The target is an HTH crp-type domain-containing protein.

Target sequence: MLLDFSALMSQKTLTCPCRMQVTANLMQDMAQQLLFFNTKVRILAQKRLRDRLKIYLQTLTPDEKDCYSLPYTRTELADFLCVDRSALSRELCRMRDEGILDFSGAKIHLLNPKFLYGWN

Starting antibody Fv, numbered sequentially along each chain: VH: QVQLVQSGAEVKKPGASVKVSCKASGYTLAYHYMHWVRQAPGQGLEWMGYISLYYDIIKYNEKFRGKATMTSDTSASTAYMELSSLRSDDTAVYYCAREDPAYQSLDYWGQGTTVTVSS VL: DIVMTQSPSTLSASVGDRVTITCKASQDIDYYVAWYQQKPGKAPKLLISDATKLASGVPSRFSGSGSGTEFTLTISSLQPDDFATYFCQQISGGPRTFGQGTKLEIK

Predicted complex (target, then binder):
Amino acid sequence: MLLDFSALMSQKTLTCPCRMQVTANLMQDMAQQLLFFNTKVRILAQKRLRDRLKIYLQTLTPDEKDCYSLPYTRTELADFLCVDRSALSRELCRMRDEGILDFSGAKIHLLNPKFLYGWN
Amino acid sequence: QVQLVQSGAEVKKPGASVKVSCKASGYTLAYHYMHWVRQAPGQGLEWMGYISLYYDIIKYNEKFRGKATMTSDTSASTAYMELSSLRSDDTAVYYCAREDPAYQSLDYWGQGTTVTVSS
Amino acid sequence: DIVMTQSPSTLSASVGDRVTITCKASQDIDYYVAWYQQKPGKAPKLLISDATKLASGVPSRFSGSGSGTEFTLTISSLQPDDFATYFCQQISGGPRTFGQGTKLEIK
């Protein structure tokens, strides 16, 4: 969505209640996009898939202690992390084998809290 | 480029131990999983386990737990596998192999180290 | 542990033949299979990852197929250099088990 910022920022439009509402909504949308972009940059700075997943999980609020419901299918999560779905599935299986986490559908249960909260 | 060079053949008596080395070049040892695979004479390949220093993970095939000990020395770019309490059925060729991070397949292999256990 | 069963155990063929080697998993492993070639006295060499993806430097006469529990390695026109033993490996989970091997011999 492209808006004419010069028209939106004019003195007359900023004092109008309806234009102030549009300006506030635009600022909220821009702030949300900056947060999303910041998260993507932090994830993509990681070379390894496991570390990308770590950064992603750190941004989530758990449902219960160490339990997470992801808003993504496996394909959507792989796209978000910029990796192949097969690579994501294979890494999750390895992490389960190593006792780091368990998973079922969109739910992840963190078995080793050091993965997310430990110092390295 | 990527190369894994293993220590030479060993002849040991039952009850002894042996430490096989695997020197890595062309990549950073600490950042990749290293697997160990054995092959008894005339037999197939048998997965023994893997080690990752980056994640501080060592996973053994249960068959070899207590028999094999995997370590690494990042300063020497060398992975090690020690076999203890050797028996005649430990006679085999032992390979180190690097994991491809994209597929978890074993894309580079050492030349193998023959360990012979005989009285 | 996931068991990988190869067939046949030994295969005799002539240069120019098309050959297939089959690997069967004891459970669904999606497409998480690798294939290796081993010549006598040599280390194994990676041929195929993810059931179908040819490794760098591997001739295009090699191909892989399958998913779930059954996987196939195909050599479309055998060359003298292809007489070797072939192994599949599961990479789905647990111990990274290999098939027992298929020895490809000259007829």

Nothing here is measured: all structures and binding outcomes are predictions.

Heavy-chain Q104H with light-chain Y32F has essentially no effect on predicted binding. Heavy-chain His104 still lies against target Arg90 and Arg94, but both it and heavy-chain Tyr33 now lack a hydrogen bond to Arg94. Light-chain Phe32 gives up tyrosine's bond to the target Ser86 backbone and rests on Ser89 and Arg90. The starting design remains the template, meaning the best so far, on which each mutant is built.

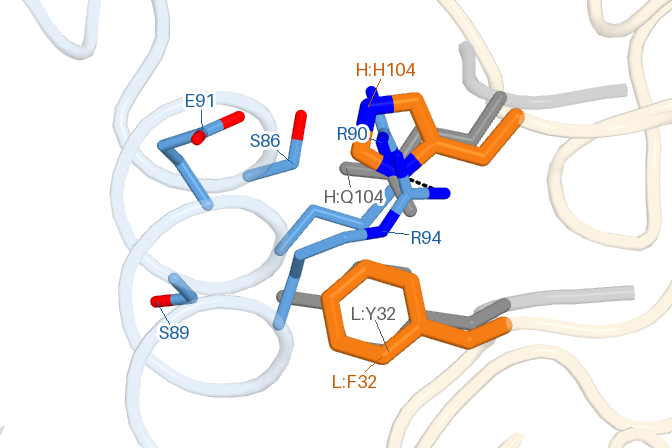
Heavy-chain Q104H and light-chain Y32F, with old side chains gray, new ones orange, and target residues including Ser86, Arg90 and Arg94 blue. In every panel, a dashed line is a polar contact in that particular model; the text goes by what most predictions agree on, which may be fewer bonds.

Given heavy-chain Y33F, Y50D and A102V, predicted binding drops sharply. In the template, heavy-chain Tyr33 hydrogen-bonds to target Arg50, Arg94 and Glu98, and heavy-chain Tyr50 also bonds to Glu98. The mutant cannot be placed reliably, but removing both hydroxyls and bringing an acid toward Glu98 is a plausible cause.

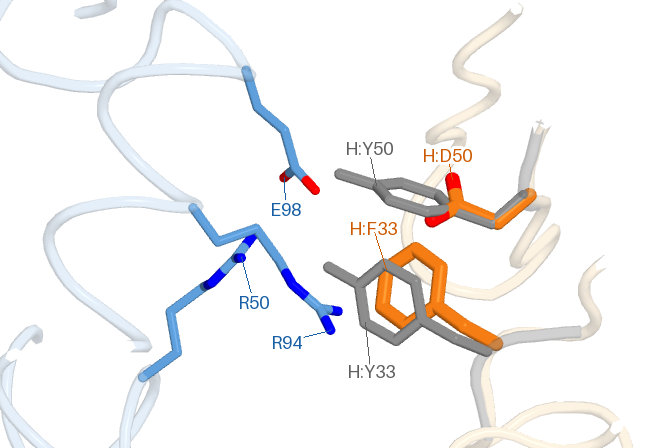
Heavy-chain Y33F and Y50D, overlaid on the template's pose, with target Arg50, Arg94 and Glu98.

The heavy-chain Y55D and I57Y form is predicted to grip the target far less tightly. It loses a ring lying against target Arg48 and Arg50, and enlarges the side chain touching target Glu98. Aspartate's charge might seem to suit arginines, but perhaps cannot replace a flat aromatic surface. With no dependable pose, crowding at heavy-chain position 57 is just as possible.

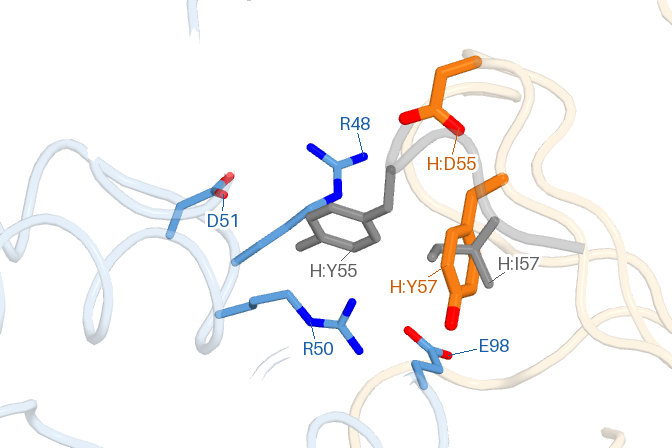
Heavy-chain Y55D and I57Y, overlaid on the template's pose, with target Arg48, Arg50 and Glu98.

Heavy-chain A102E with light-chain Y32F greatly weakens modelled binding. Heavy-chain Ala102 bonds to target Arg90 through its backbone, and the mutant's contacts are uncertain. Since Y32F is tolerated in the first mutant, suspicion falls on the glutamate or the combination.

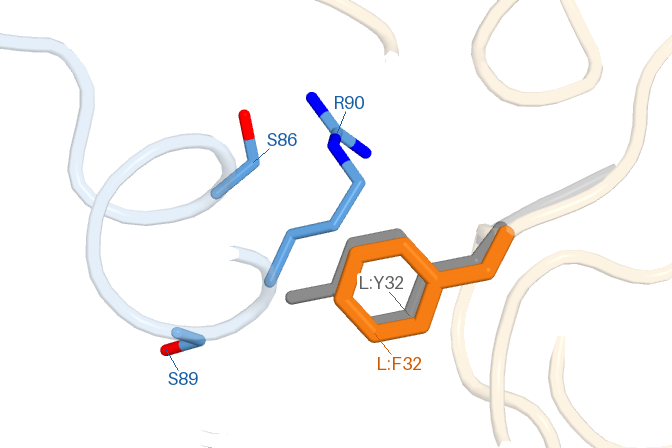
Light-chain Y32F, overlaid on the template's pose, with target Ser86, Ser89 and Arg90.

With light-chain S92M, computed binding stays about level. Methionine, like serine, only grazes target Cys93, so its extra length seems to buy little here. Heavy-chain Tyr55 trades contact with target Arg48 for Trp119. The template is unchanged.

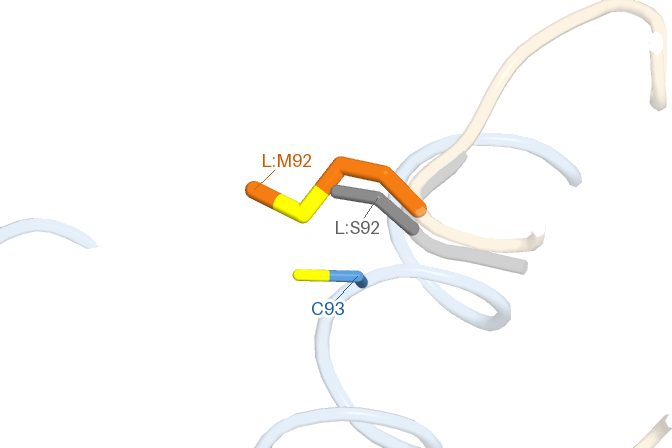
Light-chain S92M beside target Cys93.

The form carrying heavy-chain Y33H and Y50N plus light-chain Y32T is expected to hold the target much less tightly. No trustworthy pose emerges. All three replacements can hydrogen-bond, but they may be too short to reach target Glu98 and Arg94 from the heavy chain, or to cover Ser86 and Arg90 from the light chain.

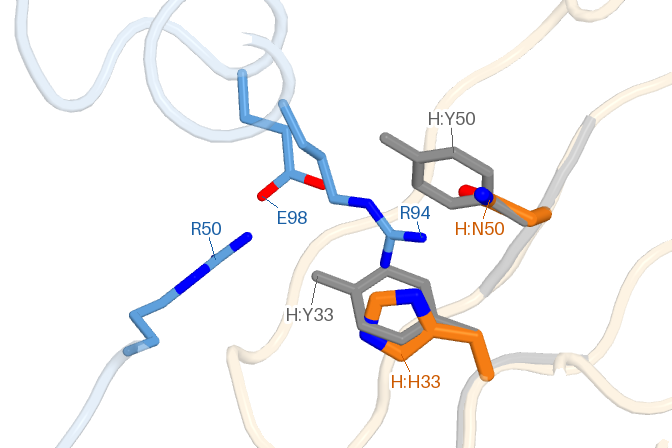
Heavy-chain Y33H and Y50N, overlaid on the template's pose, with target Arg50, Arg94 and Glu98.

Heavy-chain Y50F with Y103W severely weakens predicted binding. The first edit deletes the hydroxyl that bonds to target Glu98, and the second enlarges a residue whose backbone binds target Arg90. Either could be responsible, as the new arrangement is unresolved. Keeping both positions aromatic is not enough.

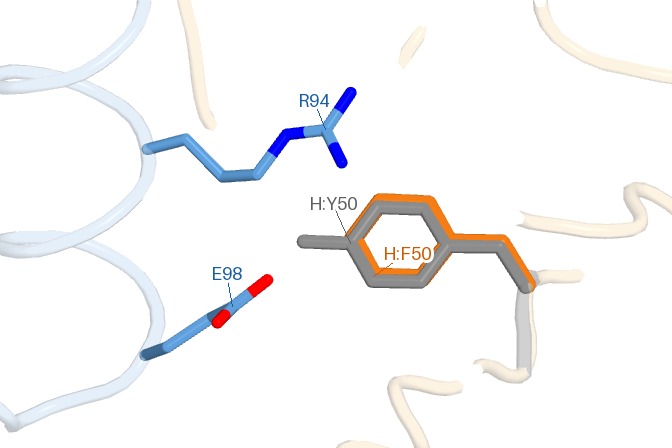
Heavy-chain Y50F, overlaid on the template's pose, with target Arg94 and Glu98.

Given heavy-chain Y54R and I57G, modelled binding falls steeply. Heavy-chain Tyr54 normally leans on target Arg48 and hydrogen-bonds to Asp51. Arginine could be repelled by Arg48, while glycine leaves no side chain to meet target Glu98 and may loosen CDR-H2. The pose is too uncertain to confirm either idea.

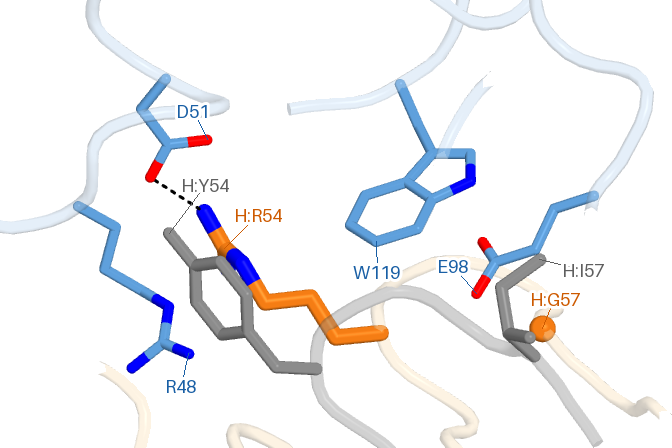
Heavy-chain Y54R and I57G with target Arg48, Asp51, Glu98 and Trp119.

The heavy-chain Y33R and light-chain G93A form grips far less tightly in the prediction. Its contacts cannot be assigned, but a positive charge in place of heavy-chain Tyr33 would probably sit badly near target Arg50 and Arg94. Light-chain Gly93 only brushes target Asp97, though its flexibility could matter.

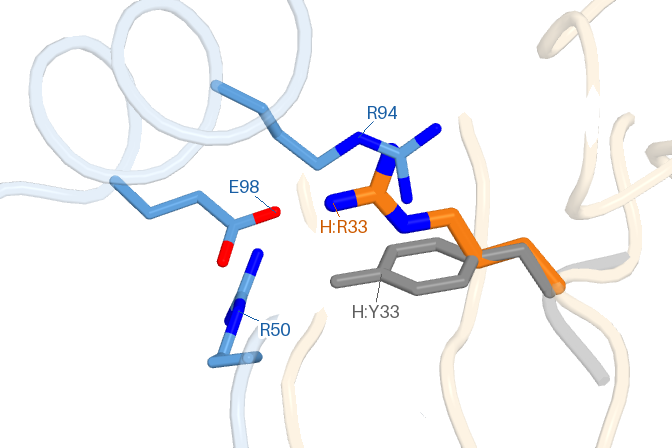
Heavy-chain Y33R, overlaid on the template's pose, with target Arg50, Arg94 and Glu98.

Combining heavy-chain E99D and Q104H with light-chain G93L weakens computed binding. Heavy-chain Glu99 forms a salt bridge with target Arg94, and aspartate, one carbon shorter, may struggle to reach it. Q104H is tolerated in the first mutant, but leucine could distort CDR-L3. Without a reliable structure, the cause stays open.

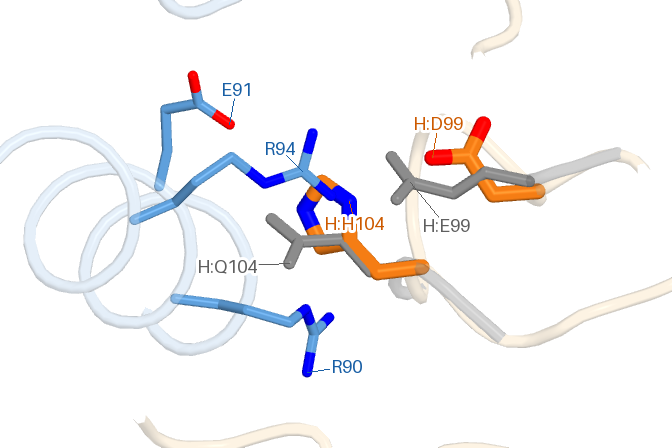
Heavy-chain E99D and Q104H, overlaid on the template's pose, with target Arg90, Glu91 and Arg94.

With heavy-chain Y31D and A102Y plus light-chain S92M, predicted binding rises. Heavy-chain Asp31 forms a salt bridge with target Arg48, replacing tyrosine's packing and backbone hydrogen bond. Heavy-chain Tyr102 keeps the backbone bond to target Arg90, while its larger side chain covers Asp84 and Ala87 and hydrogen-bonds to Asp84. Light-chain Met92 now settles against target Cys93. S92M alone is neutral, which hints at the heavy-chain edits, though neither is tested separately. All three enter the template.

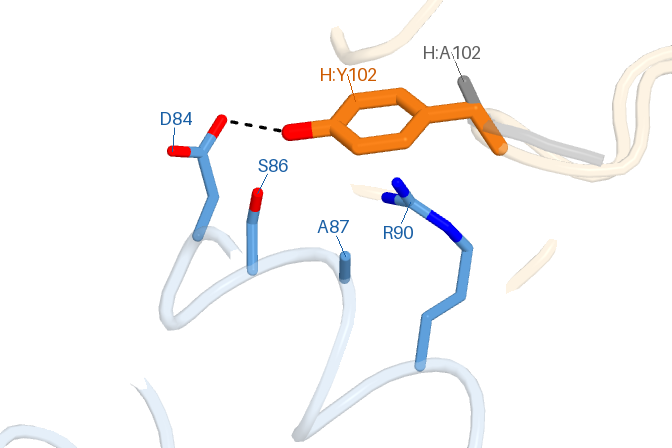
Heavy-chain A102Y with target Asp84, Ser86, Ala87 and Arg90.

The heavy-chain D31S, Y33R and Y103F form is predicted to hold on much less tightly than this new template. Serine cannot keep the salt bridge to target Arg48, and arginine again displaces the tyrosine serving target Arg50, Arg94 and Glu98. No convincing pose is found, but both Y33R mutants fare badly, making that edit a likely contributor.

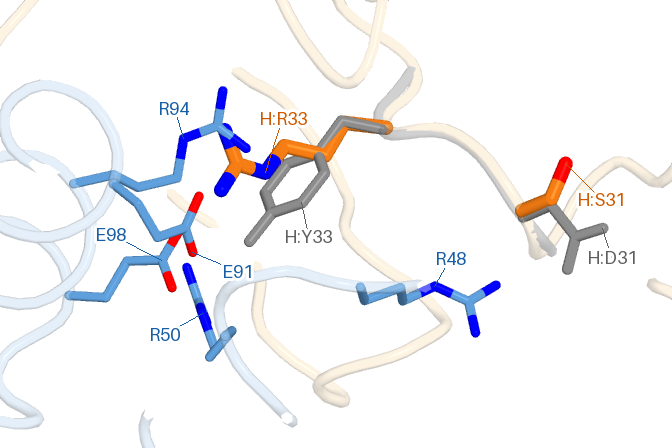
Heavy-chain D31S and Y33R, overlaid on the template's pose, with target Arg48, Arg50, Arg94 and Glu98.

Light-chain Y31R with G94S improves modelled binding. Light-chain Arg31 only skims target Ser86, where tyrosine made fuller contact, and light-chain Ser94 retains the backbone bond to target Asp97. Heavy-chain Tyr50 gains contact with target Arg94, but heavy-chain Tyr33 loses its hydrogen bond to that residue, and light-chain Arg96 loses its salt bridge to Asp97. These contacts do not explain the gain. Both edits are carried forward.

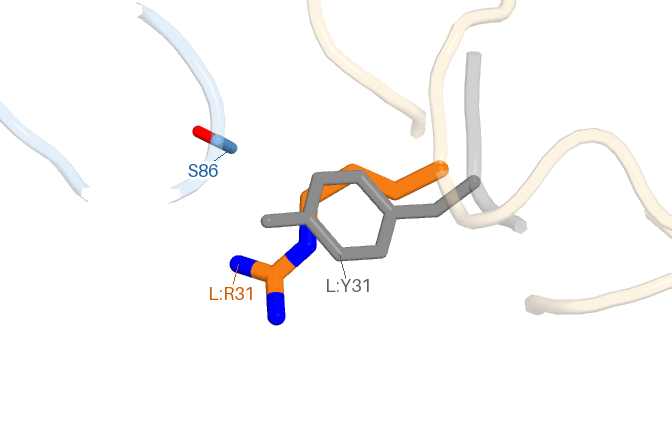
Light-chain Y31R beside target Ser86.

Given light-chain Y32F alone, expected binding rises. The hydrogen bond to the target Ser86 backbone disappears, but the ring now touches Ser89 as well as Ser86 and Arg90, and heavy-chain Tyr102 reaches target Val83. Without a hydroxyl to satisfy, the ring may seat more snugly. Earlier mutants with Y32F show no gain, so their partner edits may mask it, or it may need the newer background. It joins the template.

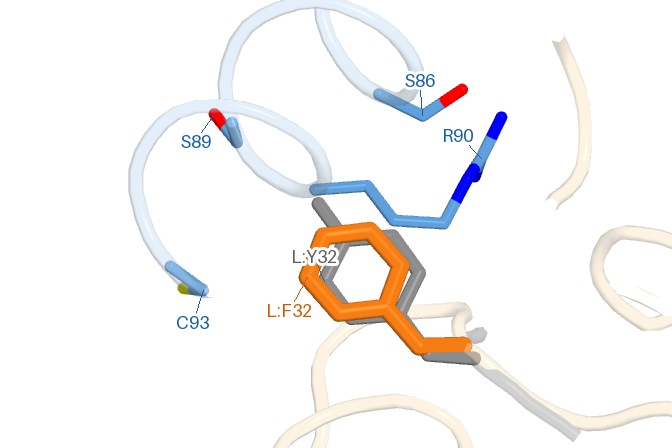
Light-chain Y32F with target Ser86, Ser89, Arg90 and Cys93.

The light-chain D50T form is computed to grip less tightly. Light-chain Asp50 makes a salt bridge with target Arg90 and a hydrogen bond to Ser86, whereas neutral threonine makes no lasting contact. Heavy-chain Tyr102 also loses its hold on target Val83 and the Asp84 backbone, and light-chain Asp30 loses a salt bridge to target Arg85. The acid at position 50 therefore seems to steady this whole patch, and it stays.

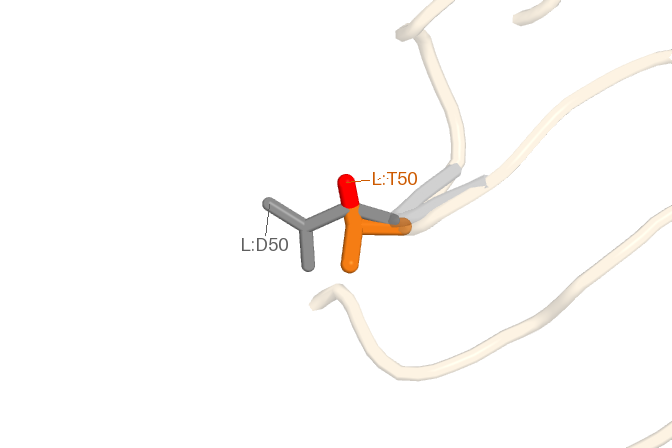
Light-chain D50T, with the old binder overlaid on the new pose and no target residue near enough to draw.

Heavy-chain Y102E with light-chain R96W weakens predicted binding. Heavy-chain Glu102 keeps only the backbone bond to target Arg90, abandoning Val83, Asp84 and Ala87. Repulsion from Asp84 would fit both mutants with glutamate here. Light-chain Trp96 replaces a like charge near target Arg94 with ring contact, and heavy-chain Tyr33 regains its bond to Arg94. However, heavy-chain Gln104 no longer packs against Arg94, nor light-chain Ile91 against Arg90, so tryptophan's own effect is unclear. Neither edit is kept.

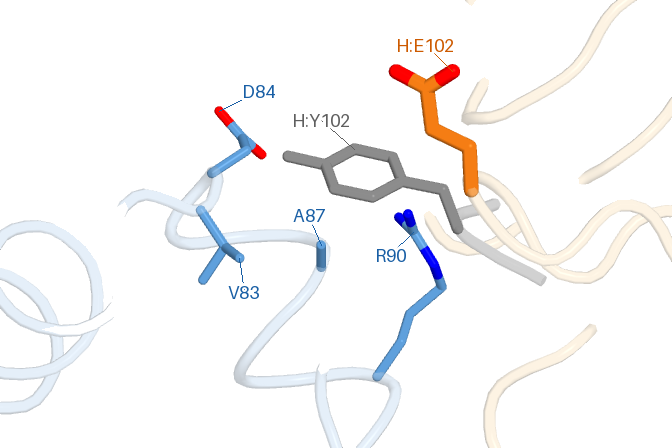
Heavy-chain Y102E with target Val83, Asp84, Ala87 and Arg90.

The best design carries heavy-chain Y31D and A102Y with light-chain Y31R, Y32F, S92M and G94S, and is predicted to bind far better than the start.

Final sequence: VH: QVQLVQSGAEVKKPGASVKVSCKASGYTLADHYMHWVRQAPGQGLEWMGYISLYYDIIKYNEKFRGKATMTSDTSASTAYMELSSLRSDDTAVYYCAREDPYYQSLDYWGQGTTVTVSS VL: DIVMTQSPSTLSASVGDRVTITCKASQDIDRFVAWYQQKPGKAPKLLISDATKLASGVPSRFSGSGSGTEFTLTISSLQPDDFATYFCQQIMGSPRTFGQGTKLEIK

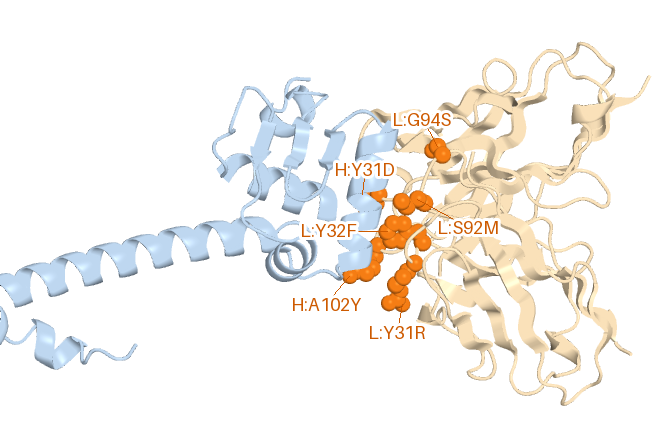
The final complex, with the target pale blue, the binder pale orange and side chains that differ from the start as orange spheres.

Against this target, the predictions favor surrounding its arginines with acids and aromatic rings. Heavy-chain Asp31, heavy-chain Glu99 and light-chain Asp50 pair with target Arg48, Arg94 and Arg90 respectively, with the last pairing supported by a single edit. Heavy-chain tyrosines at 33 and 50 offer hydroxyls to target Glu98, while those at 54 and 55 cover target Arg48 and Arg50. Along target residues 83 to 93, the favored side chains are tyrosine at heavy-chain 102, phenylalanine at light-chain 32 and, less certainly, methionine at light-chain 92. Light-chain Arg31 and Ser94 are favored as a pair, for unclear reasons.

The predictions argue against removing the charge at light-chain 50. They also disfavor glutamate at heavy-chain 102 and replacing the heavy-chain tyrosines at 33, 50, 54, 55 or 103, or heavy-chain Ile57, although those warnings all rest on mutants with several edits.